The starting design was an 82-residue minibinder that sat with its second strand paired along a strand of the target, a putative acyl-CoA thioester hydrolase from Nitrososphaerota, and its second helix lying alongside.

Target sequence: MMSILTNEFQPPQDKPKKTVQESEAETTIVMLPSDANPLGNVFGGMILKYVDLLAGLVAKRHAGHANIVTASIDSMTFLKPVYIGNALILKARINYVRRSSMEAEVKIVAEDLNSSLKVHTGTAYVTLVALDEKGKPTEVPQLRLRDEDEKRRFLEGQTRMETRLKNRKR

Starting binder: MSEAEAESVAEGARQVDRAVERAQARLAAGDEGPIDIDISVEQDDWSGPNLVSDMLGEVARRLNSPQVVLNIEAFPPDDDDR

Here is the predicted structure of the unmutated complex.
């Protein structure tokens, strides 16, 4: 941890920056009978696989030429079931970046195609790391934060990361 | 694959097995609350398999309940914090 008396760490002002919008992504998938258990509830595992994939995609867009691996998935809660015949809408964005790691947020929305009702069924926070060709962590662009919502998400992501590090066993 | 990397993969597999077995037992007992699965494995060599994604896939393959809440990590993740 960097110790600062009167010396605050100041990131270089000319480092590359990207906006959240430059990397964000959304996908819509129709849930099929093969995606569900006999009661018609979609397997959480199918949803999680798409979550991991989409998080990796937005992290790749942000990082550029780096390889991306998933370092953690923080608390994934399904607030409500997803059913056969729902459209599953996944919305992913980068919340927070450090030197080589990024936090992606993936919102999970189920749409009932008969009623057009959309329900927020869960949110996942995924930590991804950018690697160079030798498999070592490599620097990613900073985020250019454009409004108060992006600042809030950045601070919340920073807090989640710091909490994880404090709770890590040695 | 290095010996240390192989040990991390094996430890991850053991944690997945134990977590899945406990979750299946709670589901069979009619537990209606959230079922937390917490998996944390040391990984120093990131050039090998994508351990977190692999463990996620295995848990998801074996459990099909919306009650499951996952927290999976590989540590130390990188040098950002050092």
């Amino acid at each position: 941890m960097m110790s600062i008396l009167t010396n605050e760490f100041q990131p270089p002002q000319d480092k590359p920056k990207k906006t959240v919008q430059e990397s964000e992504a959304e996908t819509t998938i129709v849930m099929l009978p093969s995606d569900a258990n006999p009661l018609g509830n979609v397997f959480g595992g199918m949803i999680l696989k798409y979550v991991d994939l989409l998080a990796g995609l937005v992290a790749k867009r942000h990082a550029g030429h780096a390889n991306i691996v998933t370092a953690s998935i923080d608390s994934m809660t399904f607030l409500k079931p997803v059913y056969i015949g729902n459209a599953l809408i996944l919305k992913a964005r980068i919340n927070y970046v450090r030197r080589s790691s990024m936090e992606a947020e993936v919102k999970i929305v189920a749409e009932d195609l008969n009623s057009s009702l959309k329900v927020h069924t869960g949110t996942a926070y995924v930590t991804l790391v950018a690697l160079d060709e030798k498999g070592k962590p490599t620097e990613v662009p900073q985020l250019r934060l454009r409004d108060e919502d992006e600042k809030r998400r950045f601070l919340e992501g920073q807090t989640r990361m710091e909490t994880r590090l404090k709770n890590r066993k040695r | 694959m290095s010996e240390a990397e192989a040990e991390s993969v094996a430890e991850g597999a053991r944690q997945v097995d134990r977590a899945v077995e406990r979750a299946q037992a709670r589901l069979a007992a009619g537990d209606e609350g959230p079922i937390d699965i917490d998996i944390s494995v040391e990984q120093d060599d990131w050039s090998g398999p994508n351990l977190v994604s692999d463990m996620l896939g295995e848990v998801a393959r074996r459990l099909n309940s919306p009650q499951v809440v996952l927290n999976i990590e590989a540590f130390p993740p990188d040098d950002d914090d050092r």

All structures were computed, so every binding effect here is a prediction rather than a measurement.

Binder L70, I72 and A74 made backbone hydrogen bonds along the target stretch from A71 to M76. On the binder's helix, V52 covered target T70–I73, S53 hydrogen-bonded to target D52 and T70, and L56 rested on target L48, D52 and I73. The binder's acidic tail reached the target loop around R99.

Round 1 tried W46→M and V52→H, which the prediction suggested may render the binder less potent at binding than the start. Loop residue W46 had covered target V69, A71 and L131; methionine kept only L131. H52 retained valine's contacts and added a hydrogen bond to the target I73 backbone, but binder S53 lost its hydrogen bonds, perhaps displaced by the larger neighbour. Both mutations were dropped.

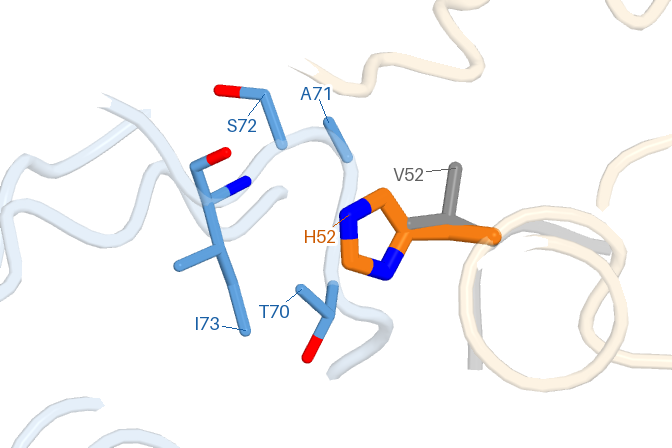
V52→H beside target T70–I73, with the old side chain gray, the new one orange and target residues blue. Each close-up shows one of several predicted models, with close polar atoms joined by dashes; a bond that most other predictions lack is treated as absent in the text.

Introduced in round 2, N50→S and A74→L gave a compromised predicted affinity. The shorter loop residue S50 left target V69 and only grazed T70, while L74 kept the backbone bond to target A71 without adding packing. Binder S53 also lost its bond to target T70. The start remained the current lead.

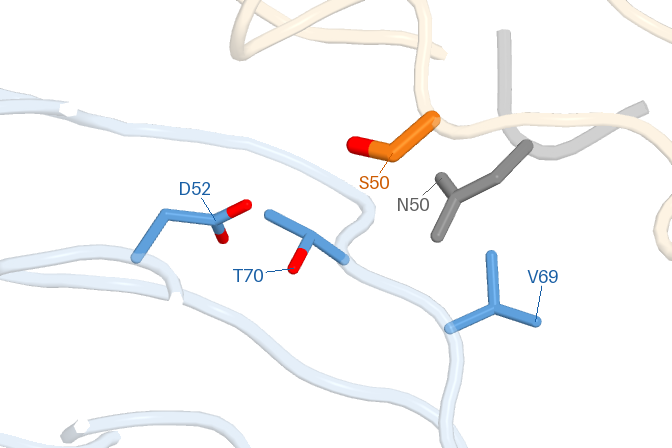
N50→S with target D52, V69 and T70.

Once V52→D and L70→K were in the sequence, in round 3, computed affinity was far lower. The variant could not be placed reliably, leaving no new contacts to read. Both mutations put charge where hydrophobic side chains had packed, against the target strand and target L48 respectively, and burying charge is usually costly.

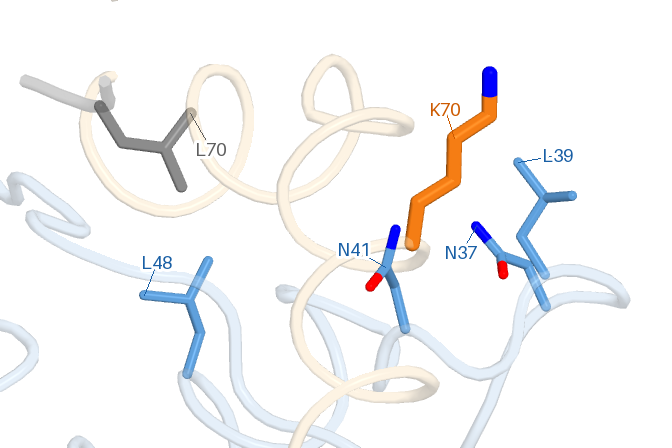
L70→K, overlaid on the earlier pose, with target N37, L39, N41 and L48.

For L56→D and F75→Y in round 4, the predicted binding outlook was strongly negative. No dependable pose emerged. Aspartate would replace leucine's packing with a negative charge beside target D52, a plausible repulsion, though the change to F75, which had leaned on target R168, could also have mattered.

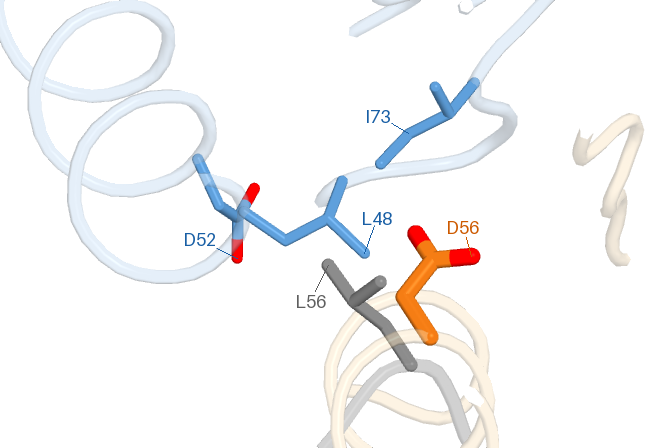
L56→D with target L48, D52 and I73.

Round 5's A60→G, N71→F variant was predicted to bind the target better. On the binder strand, N71 had hydrogen-bonded to the target S75 backbone; F71 instead lay against target D74 and R164, while binder L70 gained a bond to target S75. In the helix, G60 largely gave up alanine's contact with target G45. The ring's broad packing surface seemed the likelier benefit, but neither mutation was tested alone. This became the current lead.

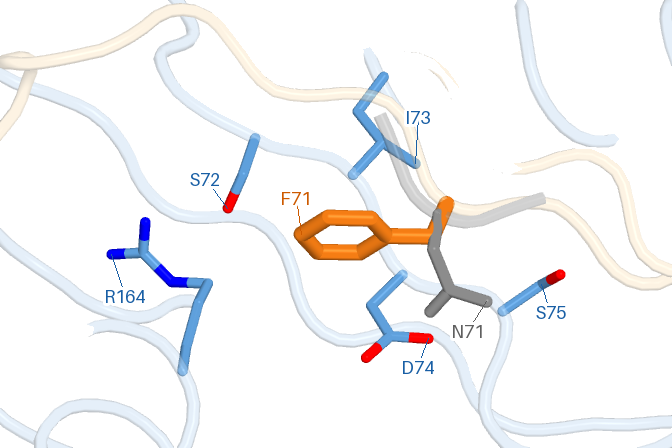
N71→F with target S72–S75 and R164.

Round 6 combined N64→Y, E73→P, P77→Y and R82→Y, which modelling suggested may make binding far less potent than the current lead's. The variant had no trustworthy placement. In the lead, binder N64 contacted target F43, and binder E73 formed salt bridges with target R164 and R168. Proline would remove those bridges and could distort the pairing strand.

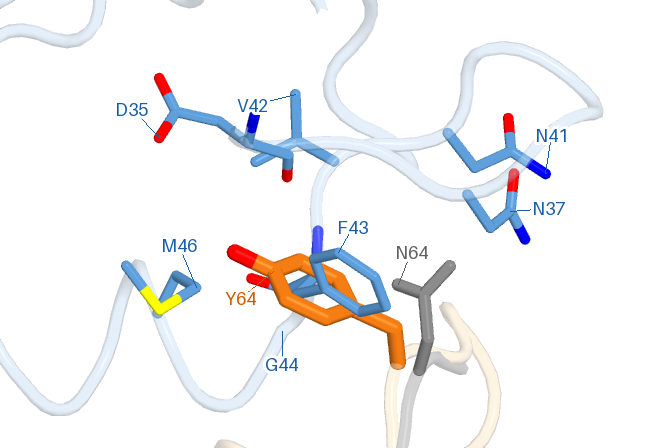
N64→Y, overlaid on the earlier pose, with target N37, F43 and G44.

Introducing F71→V and A74→W in round 7 severely compromised predicted affinity. V71 still touched target D74 but no longer reached R164. W74 made only the existing backbone bond, and binder V52 lost its packing with target A71 and S72, possibly because the bulky indole disturbed the fit.

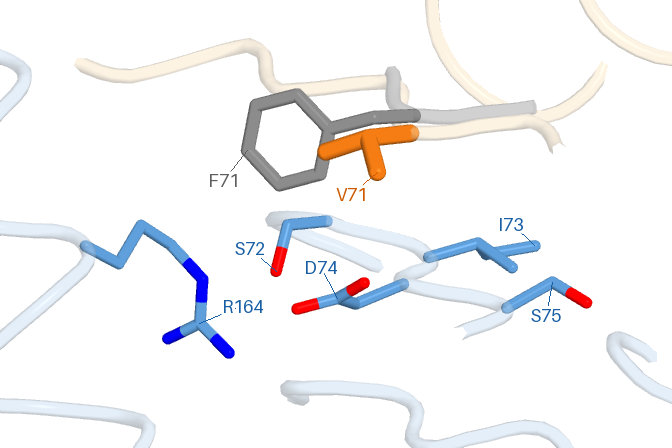
F71→V with target S72–S75 and R164.

With L56→Y, I72→V, E73→Q and D78→E in place for round 8, expected affinity was much lower. Y56 added contact with target K49 and a hydrogen bond to target D52, V72 kept the strand pairing, and E78 merely brushed target R168. Neutral Q73 lost the salt bridges to target R164 and R168. That loss, or crowding by tyrosine, may have outweighed the gains.

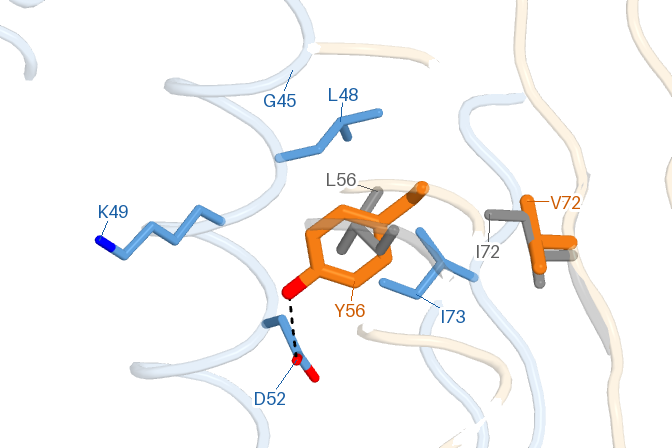
L56→Y and I72→V with target L48, K49, D52 and I73.

For round 9's R18→E, N64→D, D81→A and R82→I, the computed binding outlook was positive. R82 had hardly engaged the target; I82 settled against target V129 and P137, a nonpolar patch suited to isoleucine, and its backbone bonded to target S100 and S101. Loop residue D64 stayed against target F43 and hydrogen-bonded to target N37 and the G44 backbone. E18 and A81 made little or no contact. Better anchoring of the tail or loop could explain the gain, and all four mutations entered the current lead.

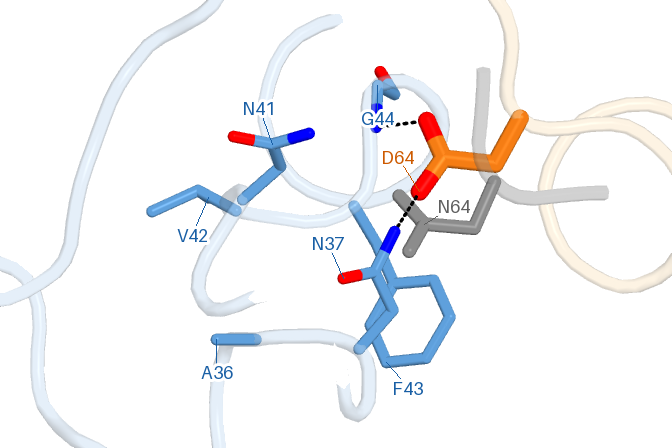
N64→D with target N37, F43 and G44.

The V52→K, Q67→T, P76→S, D79→S variant of round 10 was predicted to bind far worse. Its pose was unresolved. Lysine would put a long, charged chain into valine's seat on the target strand, and serine would forfeit binder D79's salt bridges to target R168 and R170.

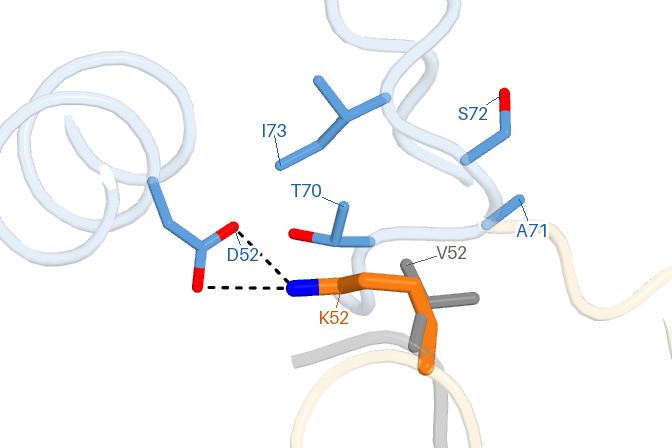
V52→K with target D52 and T70–I73.

Round 11 brought V52→T, L56→R, I72→V and F75→P, which were expected to render the binder much less potent at binding. No convincing complex formed in the model. Plausibly the helix face became too polar for target L48 and I73, while proline removed the ring that had rested on target R168 and R170.

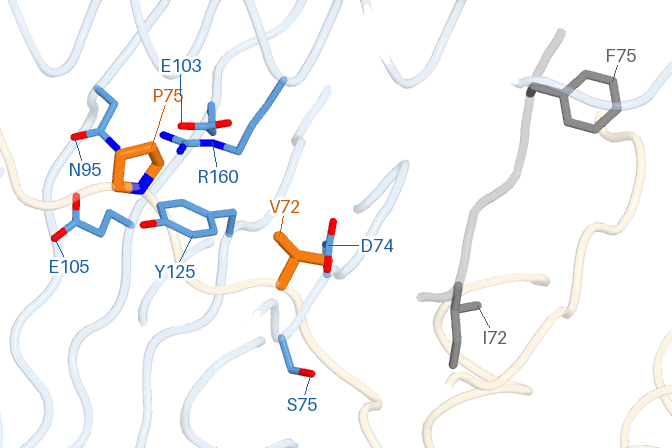
I72→V and F75→P, overlaid on the earlier pose, with target D74, S75 and Y125 among the residues drawn.

Introduced in round 12, A6→R and S8→A left predicted affinity roughly conserved. Both positions lay on the binder's first helix and had no lasting target contact before or after. Neither mutation was kept.

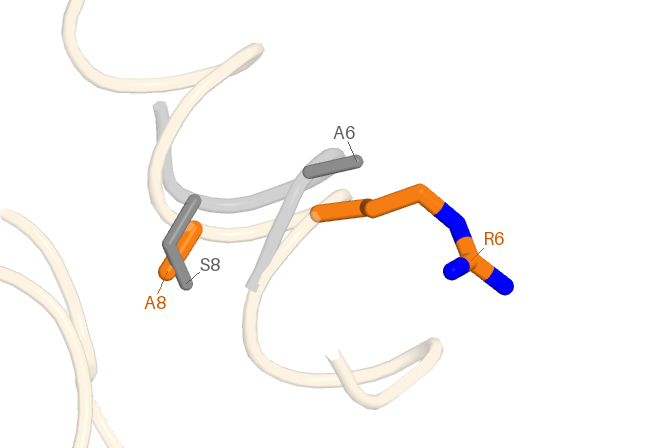
A6→R and S8→A, with no target residue near enough to draw.

Once round 13 added P34→L and D79→Y, modelled affinity was lower. Loop residue L34 found target F78. Y79 abandoned the arginine salt bridges to lie against target A71, S101, V129 and P137, while binder I82 lost its hold on the last two. The tyrosine seemed to compete for an already occupied patch.

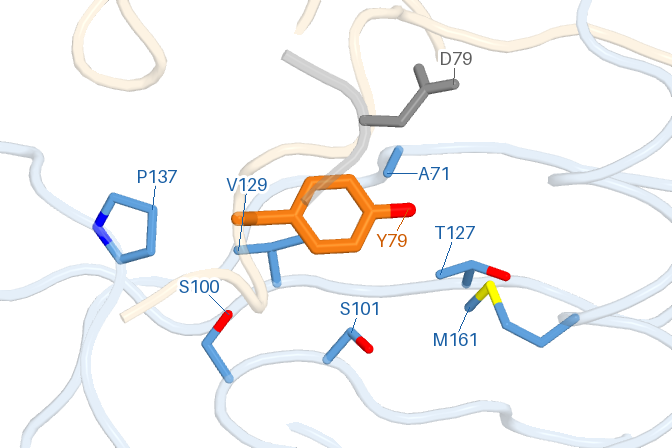
D79→Y, with the old binder overlaid on the new pose, near target A71, S101, V129 and P137.

For P34→L, D78→Y, D79→N and A81→L in round 14, the predicted outlook was sharply negative. Y78 reached target L165 and L81 took over target P137 from binder I82, but L34 and N79 held no steady contact. Again, new packing apparently failed to repay the loss of D79's charge pairing.

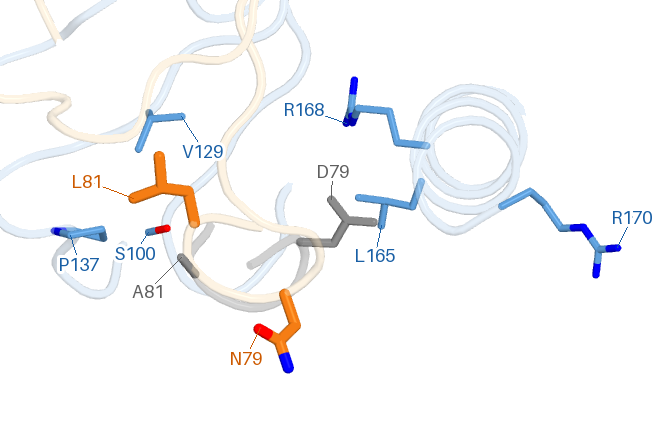
A81→L and D79→N with target S100, P137, R168 and R170.

Round 15's N50→F, L70→K, F75→H, I82→W variant was computed to bind far worse. Without a reliable pose, the cause stayed uncertain. The set replaced binder side chains that had packed against target L48 (L70), R168 and R170 (F75), and V129 and P137 (I82), and it shared L70→K with round 3.

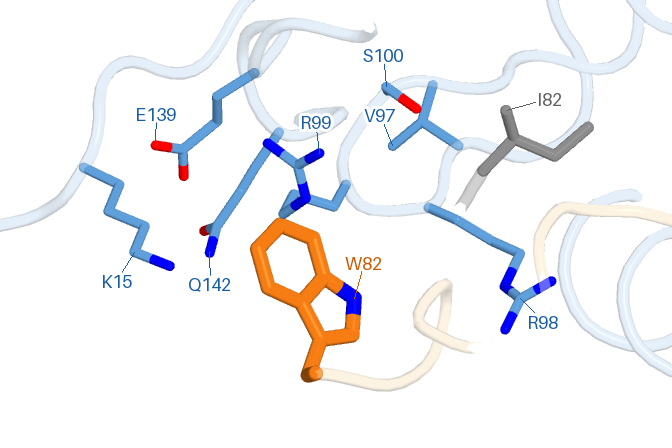
I82→W, overlaid on the earlier pose, with target V97–S100.

Round 16 tried Q43→L, D44→E, R61→E and L70→V, which the prediction indicated may render the binder more potent at binding than the current lead. V70 no longer packed against target L48 but kept and extended its backbone bonding to target S75, perhaps helped by valine's preference for strands. E61 skimmed target F43. L43 and E44 had no steady contact, although nearby binder W46 gained target V129 and P137. Binder D64 lost its side-chain hydrogen bonds, so the contacts did not clearly explain the gain. All four mutations were kept.

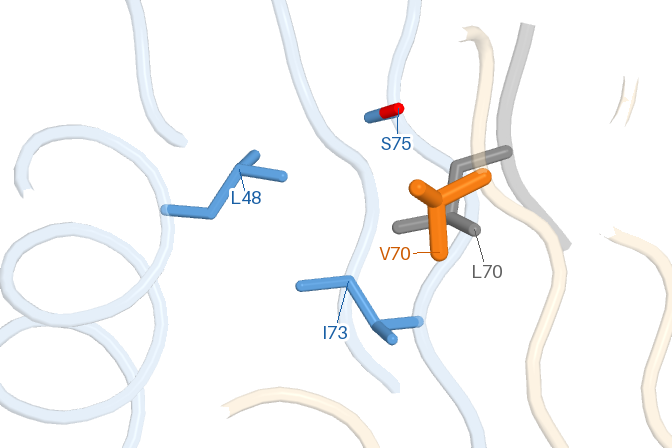
L70→V with target L48, I73 and S75.

The round 16 design, carrying the mutations of rounds 5, 9 and 16, was the best overall. Its interface was modelled with confidence, and it was predicted to bind far better than the start.

Final binder: MSEAEAESVAEGARQVDEAVERAQARLAAGDEGPIDIDISVELEDWSGPNLVSDMLGEVGERLDSPQVVVFIEAFPPDDDAI

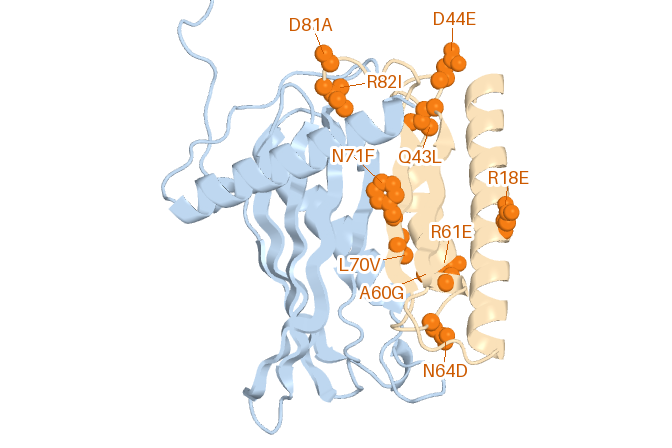
The whole final complex, with the target pale blue, the binder pale orange and side chains that differ from the start as orange spheres.

Because mutations always came in groups, single-position lessons remain inferences. The predictions favored a binder strand paired through positions 70, 72 and 74 with target S75, I73 and A71, with valine or leucine at 70, a small alanine at 74, and phenylalanines at 71 and 75. They favored acidic binder E73 and D79 facing target R168, and aliphatic V52 and L56 on the helix, with S53 bonding to target D52 and T70. Around that core, binder W46 and I82 covered the nonpolar patch near target P137, and binder D64 sat against target F43. They disfavored variants with polar or charged residues at binder 52 or 56, lysine at 70, bulk at 74, proline in the pairing strand, or no negative charge at 73 or 79.